# Side-chain swaps in a minibinder for a PIN domain

The target is a bacterial PIN domain-containing protein.

Target sequence: MKVLLDTHLIIWAAEDDNALPQEAREIIQELDNTLYFSVASIWEIVIKSTLGRDDFQIDARVLRRNLRDSGYEELSIEAPHAFEIERLPLLHKDPFDRILLGQSIVEGIVLLTHDDHIRQYDFAPIRYV

Starting binder: SREYLYQKAKEIYRGMILYAENSKESEKKRKDALATYARAAIAYADDPDLIKKIKETYRSLIQ

Predicted structure:
């Protein structure tokens, strides 16, 4: 199975955070699954880090390197991903989550998420964990 | 070099086995760590036979 982890899940997985859901751990533990992260999540992390929250201290370069060294595939943003956003109902307005949904739909990759708002897109290939 | 990557994969693979033998962590944390070792070793391995062996050993260790 090919899965794209959302931003919270890649942070929790990379930091071995107890917040990482058990079903997400099992999906990651299955070596026949191909794990993806999006450049959009890296971009979101850079923005949050730059906006200077003292409790958000994630080095996006280190995170990206650790994910790649652990065998995660990096998913670039392409124009078809952005065009797919036009088809998304305005149920969830976060531009980073919307581009992840667009990538998931266009590439046929399951979006793994713990976010109840993303879950509302029942036509998209989503795995709620 | 390809030899460097192959030796790196074997080093990580051996680390996985040593971790499995010596870890005192909870079963939840142990399985996560073993998966990380296995995926990291596979990422450096450019040899289908080594990849297969890493997967087989990993599956045995998490049972």
């Amino acid at each position: 199975m090919k899965v794209l982890l959302d931003t919270h899940l890649i942070i929790w997985a990379a930091e071995d955070d107890n917040a990482l859901p058990q079903e997400a751990r099992e999906i990651i533990q299955e070596l026949d699954n191909t794990l993806y992260f999006s450049v959009a999540s890296i971009w979101e992390i850079v923005i949050k880090s730059t906006l200077g929250r003292d409790d958000f201290q994630i080095d996006a370069r280190v995170l990206r390197r650790n994910l790649r060294d652990s065998g995660y595939e990096e998913l670039s943003i392409e124009a078809p991903h952005a065009f797919e956003i036009e088809r998304l109902p305005l149920l969830h307005k976060d531009p980073f989550d919307r581009i992840l949904l667009g990538q998931s739909i266009v590439e046929g990759i399951v979006l793994l998420t713990h976010d109840d708002h993303i879950r509302q897109y029942d036509f998209a290939p989503i795995r709620y964990v | 070099s390809r030899e460097y990557l192959y030796q790196k994969a074997k080093e990580i693979y051996r680390g996985m086995i040593l971790y499995a033998e010596n870890s005192k962590e909870s079963e939840k944390k142990r399985k996560d760590a073993l998966a990380t070792y296995a995926r990291a070793a596979i990422a450096y391995a450019d040899d289908p036979d080594l990849i297969k062996k890493i997967k087989e050993t990993y599956r045995s260790l998490i049972q």

Every structure and binding effect described here is computed, with no measurement behind it.

## Step 1

Problem: The binder's Arg39 hydrogen-bonds to the backbone of target Ile28, Glu30 and Asn33 and rests against Leu31 and Leu35. What follows from swapping arginine 39 to serine?

Solution: The variant is predicted to bind worse than the start, and its placement is uncertain. Serine is probably too short to reach those backbone groups.

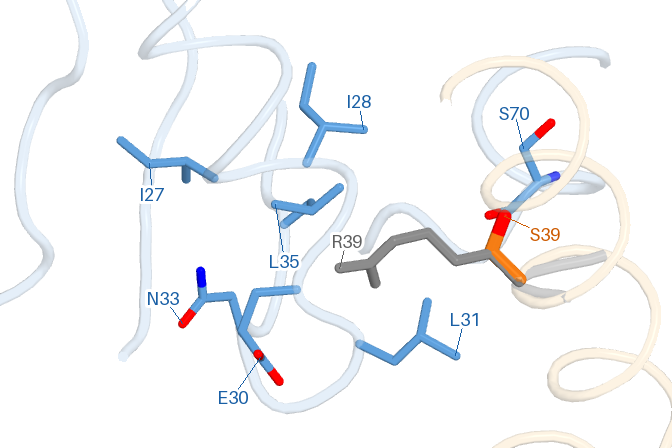
Arginine 39 to serine, overlaid on the starting pose near target Ile28, Glu30 and Asn33, with the old side chain gray, the new orange and target residues blue. Dashes in these pictures mark polar contacts in a single prediction; a bond that most other predictions lack is treated as absent in the text.

## Step 2

Problem: Binder Tyr19, in helix 1, has no steady target contact, and Thr36, in helix 2, only grazes target Ser70. What about tyrosine 19 to lysine with threonine 36 to isoleucine?

Solution: Predicted affinity is far lower, and no reliable pose emerges. The contacts do not explain this, though the binder's own fold may be disturbed.

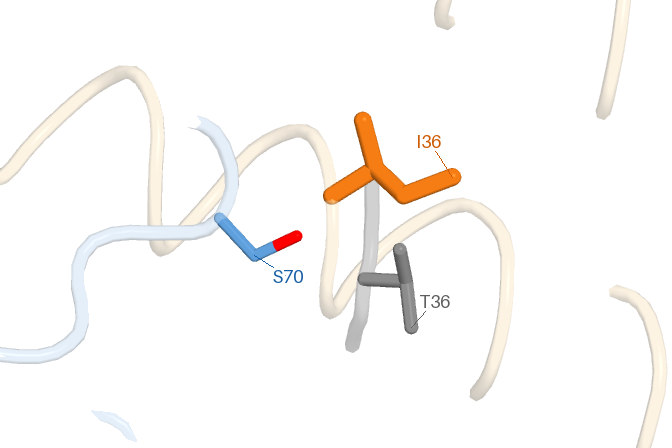
Threonine 36 to isoleucine, overlaid on the starting pose beside target Ser70.

## Step 3

Problem: Binder Lys31 just brushes target Gln29. Does swapping lysine 31 to glutamate matter?

Solution: It comes out behind in the prediction, without a settled pose. So faint a contact explains little, but added negative charge may suit this acidic site poorly.

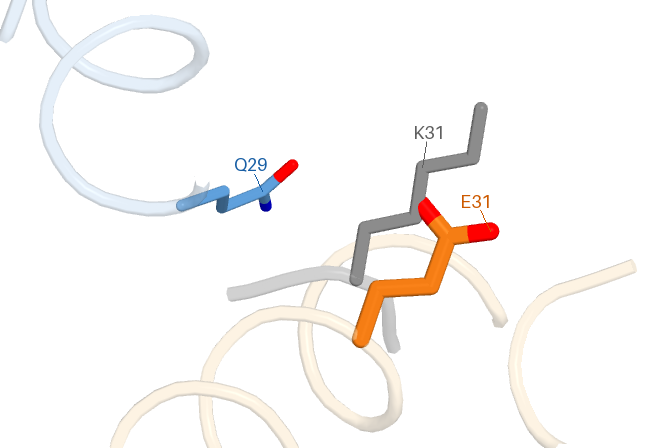
Lysine 31 to glutamate, beside target Gln29.

## Step 4

Problem: Binder Arg59, in helix 3, forms a salt bridge with target Asp32, while Thr36 skims target Ser70. How does threonine 36 to isoleucine fare alongside arginine 59 to tyrosine?

Solution: Predicted binding is about unchanged, so the start remains the current lead. Ile36 still skims Ser70, while Tyr59 hydrogen-bonds to target Glu30 and the Leu31 backbone and leans on Leu31. The swaps could be neutral or could cancel.

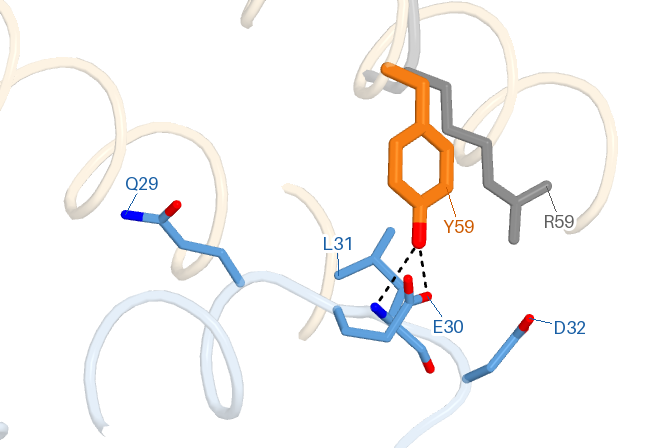
Arginine 59 to tyrosine, near target Glu30, Leu31 and Asp32.

## Step 5

Problem: Besides bonding to the target's backbone, binder Arg39 lies against target Leu31 and Leu35. What does a hydrophobic swap, arginine 39 to isoleucine, do?

Solution: It is predicted to diminish binding sharply, leaving no dependable pose. Isoleucine's side chain cannot donate hydrogen bonds, which suggests that hydrophobic contact alone is insufficient here.

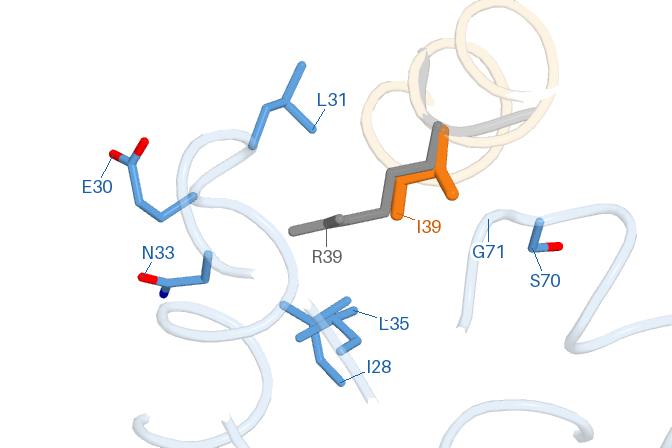
Arginine 39 to isoleucine, overlaid on the starting pose near target Leu31 and Leu35.

## Step 6

Problem: Binder Arg59 pairs with target Asp32. What happens with arginine 59 to tyrosine alone?

Solution: This variant is predicted to bind better and becomes the current lead. Tyr59 hydrogen-bonds to target Glu30 and the Leu31 backbone, apparently outweighing the lost salt bridge. By comparison, Ile36 seems to offset this gain in step 4.

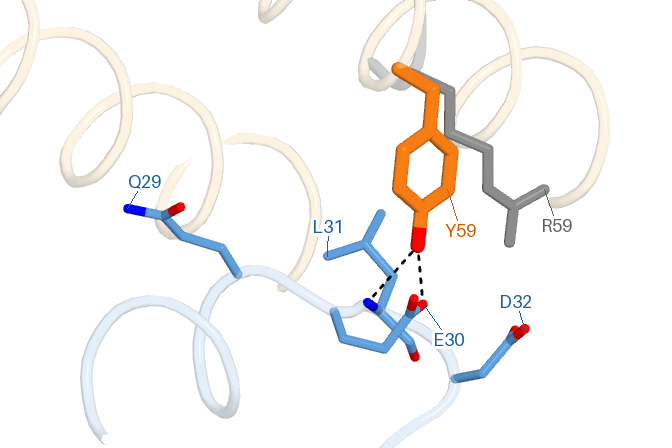
Arginine 59 to tyrosine, with target Gln29 through Asp32.

## Step 7

Problem: Binder Lys31 lightly meets target Gln29, and Arg39 bonds to the backbone around the target's Glu30 loop. What comes of lysine 31 to glutamine with arginine 39 to tyrosine?

Solution: The pair scores far below the current lead and cannot be placed with confidence. A rigid ring with one hydroxyl probably cannot reproduce arginine's hydrogen bonds, although Gln31 may contribute.

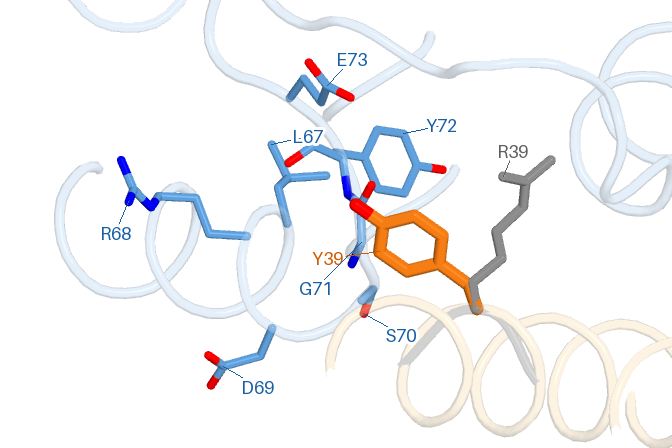
Arginine 39 to tyrosine, overlaid on the earlier pose, with target Leu67 through Glu73.

## Step 8

Problem: Binder Lys28 lies against the like-charged target Arg25. The binder's Asp32 forms a salt bridge with that arginine and a hydrogen bond with target Gln29, but sits near target Asp16. What about lysine 28 to leucine with aspartate 32 to phenylalanine?

Solution: Predicted affinity is far higher, and both swaps enter the current lead. Leu28 stays against Arg25. Phe32 nestles among target Ala13, Asp16, Leu20, Arg25 and Ile28, its backbone bonding to Gln29, and binder Lys29 gains a hydrogen bond to the Asp16 backbone. Covering this partly hydrophobic patch and easing charge repulsion may both help.

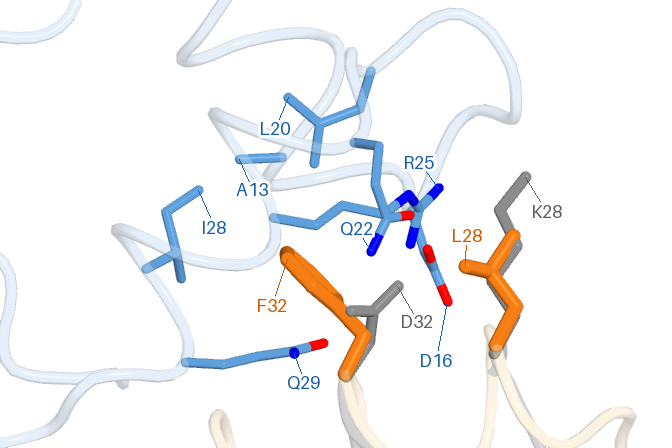
Aspartate 32 to phenylalanine and lysine 28 to leucine, near target Ala13, Asp16, Leu20, Arg25 and Ile28.

## Step 9

Problem: Binder Ala40 grazes target Asp69 and Ser70, while Tyr58 bonds to the target's Gln29 backbone and rests on Leu31. How does alanine 40 to glycine with tyrosine 58 to alanine compare?

Solution: It is predicted to bind worse. Gly40 and Ala58 hardly reach the target, although Phe32 adds contact with target Gln29, and Arg39 with Ser70 and Gly71. The missing ring, a helix loosened by glycine, or both could be responsible.

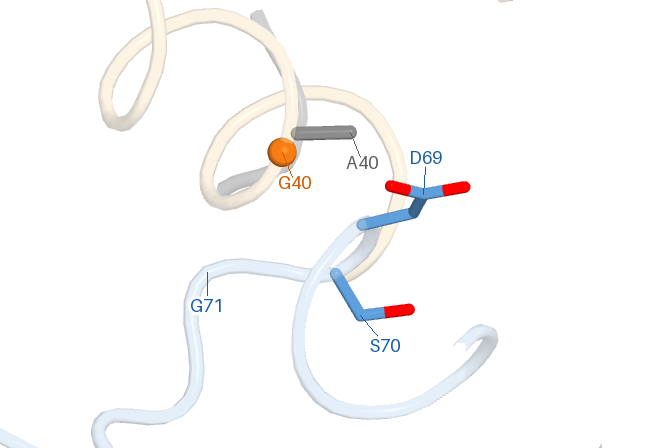
Alanine 40 to glycine, near target Asp69, Ser70 and Gly71.

## Step 10

Problem: Binder Leu28 touches target Arg25, and Phe32 covers the patch around target Leu20. What is the effect of leucine 28 to serine with phenylalanine 32 to leucine?

Solution: The variant scores below the current lead. Ser28 hydrogen-bonds to Arg25, but Leu32 reaches only target Asp16 and Ile28. Thinner coverage of the patch is a plausible cause, though neither swap is isolated.

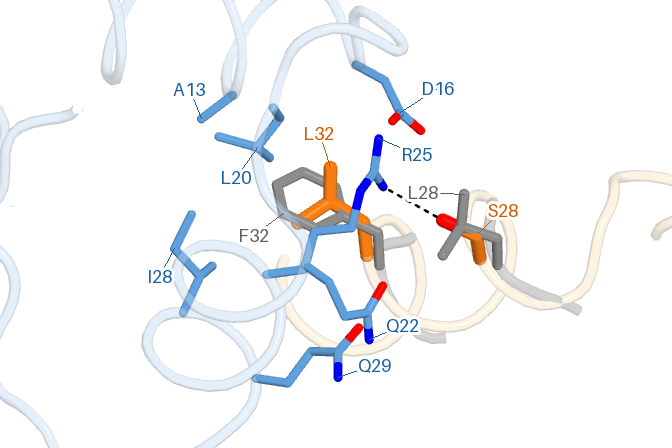
Phenylalanine 32 to leucine and leucine 28 to serine, near target Asp16, Arg25 and Ile28.

## Step 11

Problem: Binder Arg39 bonds to the target's backbone, and Lys55 forms a salt bridge with target Asp32. Where does arginine 39 to asparagine with lysine 55 to tyrosine land?

Solution: It comes out far behind in the prediction, with no trustworthy pose. Asparagine can donate hydrogen bonds but likely lacks the reach, and losing the salt bridge may add to the cost.

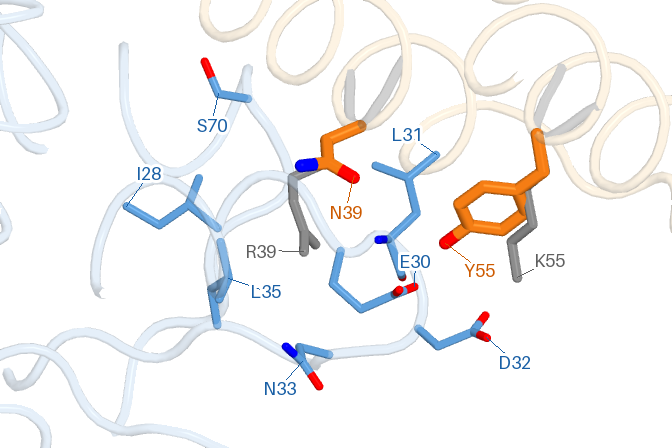
Arginine 39 to asparagine and lysine 55 to tyrosine, overlaid on the earlier pose near target Glu30 through Asn33.

## Step 12

Problem: Binder Phe32 occupies the target's Leu20 patch, and Lys55 pairs with target Asp32. What do phenylalanine 32 to methionine and lysine 55 to glutamate do together?

Solution: They are predicted to diminish binding. Met32 meets target Leu20, Arg25, Ile28 and Gln29 but misses Ala13 and Asp16. Glu55 rests on target Leu31 without a salt bridge. Either loss could account for the result.

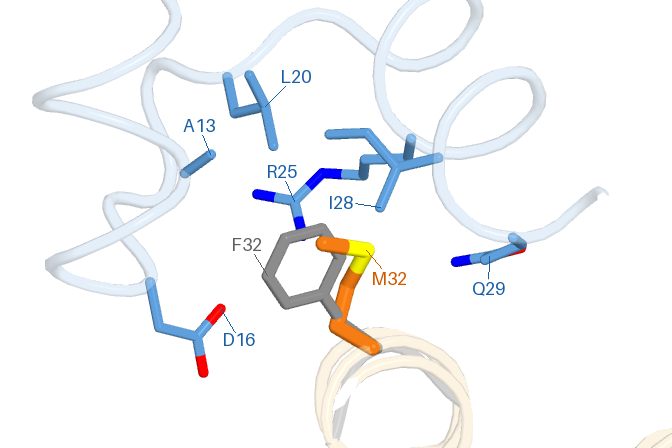
Phenylalanine 32 to methionine, near target Leu20, Arg25, Ile28 and Gln29.

## Step 13

Problem: Binder Leu28 lies against target Arg25, and Tyr44 scarcely reaches target Asp69. What follows from leucine 28 to lysine with tyrosine 44 to arginine?

Solution: The pair is predicted to boost binding and becomes the current lead. Arg44 forms a salt bridge with Asp69 and hydrogen-bonds to its backbone. Lys28 again puts a positive charge against Arg25, so the Asp69 contacts seem the likelier explanation, though neither swap is tested alone.

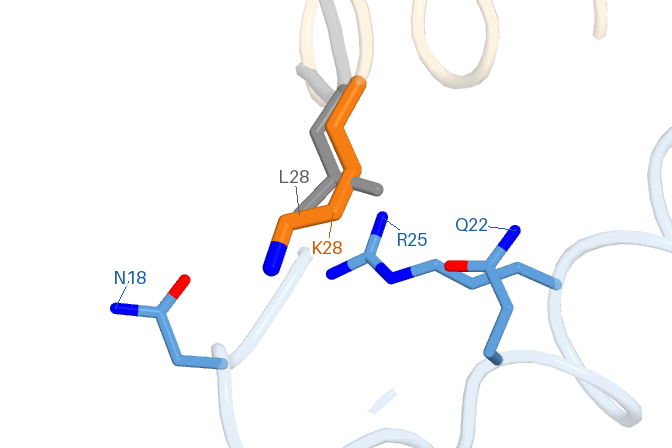
Leucine 28 to lysine, near target Asn18, Gln22 and Arg25.

## Step 14

Problem: Binder Ala35 sits against target Gln29. What does alanine 35 to serine change?

Solution: Predicted affinity stays about level, and alanine is kept. Serine makes the same contact, its hydroxyl apparently adding little.

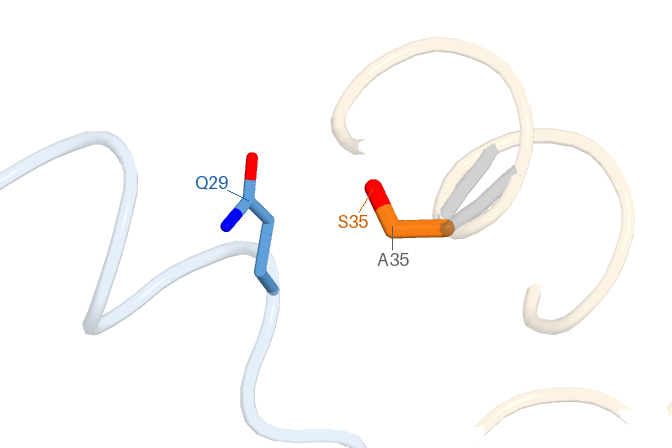
Alanine 35 to serine, beside target Gln29.

## Step 15

Problem: Binder Phe32 covers the target's Leu20 patch, while Arg39 bonds around the target's Glu30 loop. How does phenylalanine 32 to leucine fare with arginine 39 to tyrosine?

Solution: The variant is predicted to bind far worse, and its pose is unresolved. Both swaps appear in earlier unfavorable pairs, and together they may weaken separate anchors on helix 2.

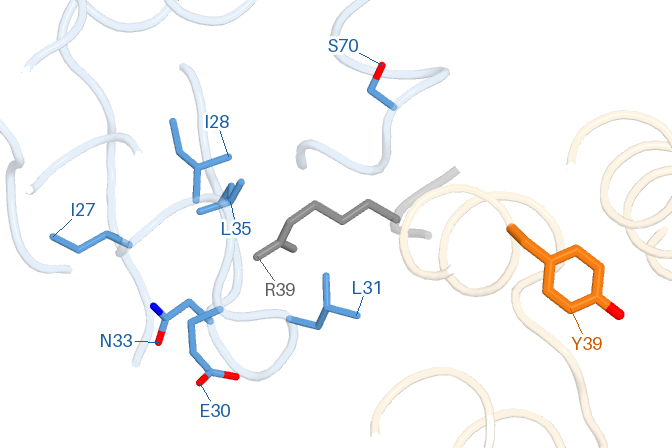
Arginine 39 to tyrosine, overlaid on the earlier pose near target Ile28, Glu30 and Asn33.

## Step 16

Problem: Binder Lys29 makes a salt bridge with target Asp16 and bonds to its backbone, while lying near target Arg25. What about lysine 29 to alanine?

Solution: The prediction is roughly a tie, so lysine stays. Ala29 only brushes Asp16. Perhaps relief from Arg25's repulsion balances the lost attraction.

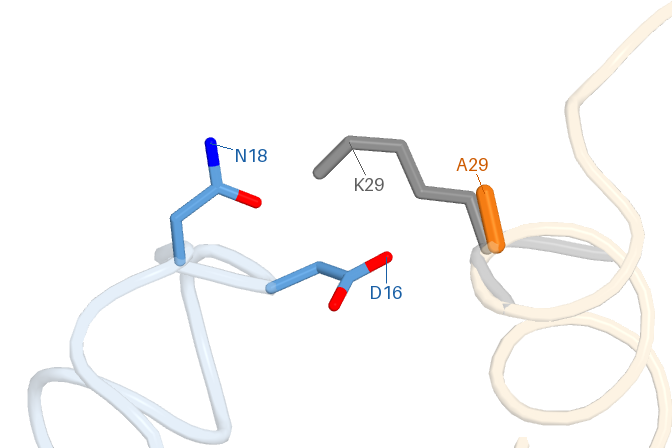
Lysine 29 to alanine, near target Asp16 and Asn18.

## Step 17

Problem: Binder Thr36 grazes target Ser70, and Tyr59 engages target Glu30 and Leu31. What results from threonine 36 to serine with tyrosine 59 to glutamate?

Solution: Predicted affinity is lower. Ser36 gains a hydrogen bond to Ser70, but Glu59 makes no lasting contact. Losing the tyrosine and placing an acid near target Glu30 and Asp32 may outweigh that bond.

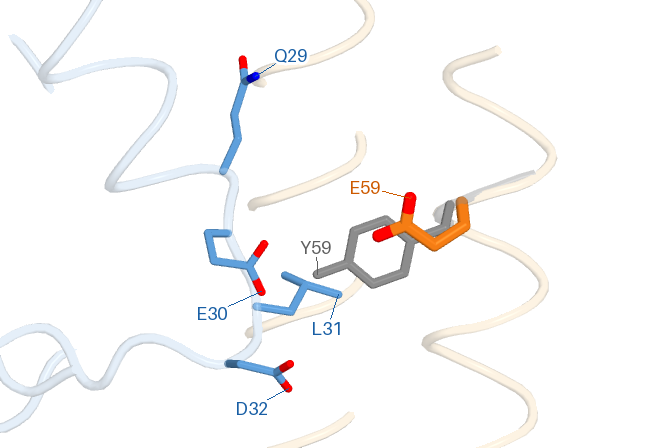
Tyrosine 59 to glutamate, near target Glu30, Leu31 and Asp32.

## What this target wants

The best design comes from step 13 and is predicted to bind far better than the start, from which it differs by Phe32, Arg44 and Tyr59.

Final binder: SREYLYQKAKEIYRGMILYAENSKESEKKRKFALATYARAAIARADDPDLIKKIKETYYSLIQ

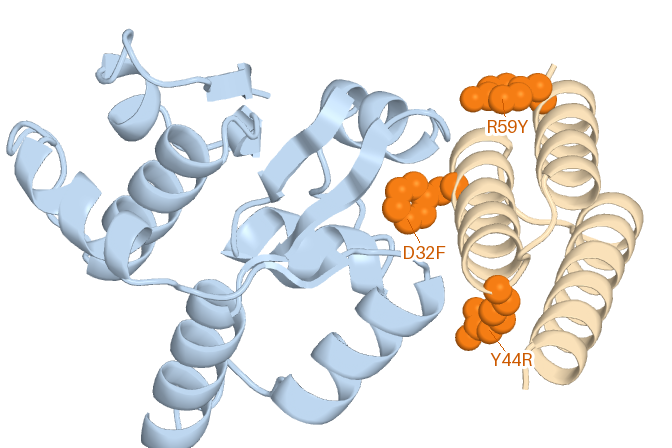
The final complex, with the target pale blue, the binder pale orange and side chains that differ from the start as orange spheres.

On binder helix 2, the predictions favor arginine at 39, whose long side chain donates hydrogen bonds to the target's backbone. Every variant lacking it falls behind. They also favor designs with phenylalanine at 32, covering the target's Leu20 patch, and arginine at 44, facing target Asp69, although each arrives with a second swap.

On helix 3, they favor tyrosine at 59 against target Glu30 and Leu31, the only gain shown by a lone swap. Paired swaps suggest keeping binder Tyr58 and Lys55 along the same target loop.

Binder position 29 tolerates alanine, and 35 tolerates serine. The predictions discourage glutamate at 31 and, less directly, glutamate at 55 or 59, leucine or methionine at 32, isoleucine at 36 and lysine at 19.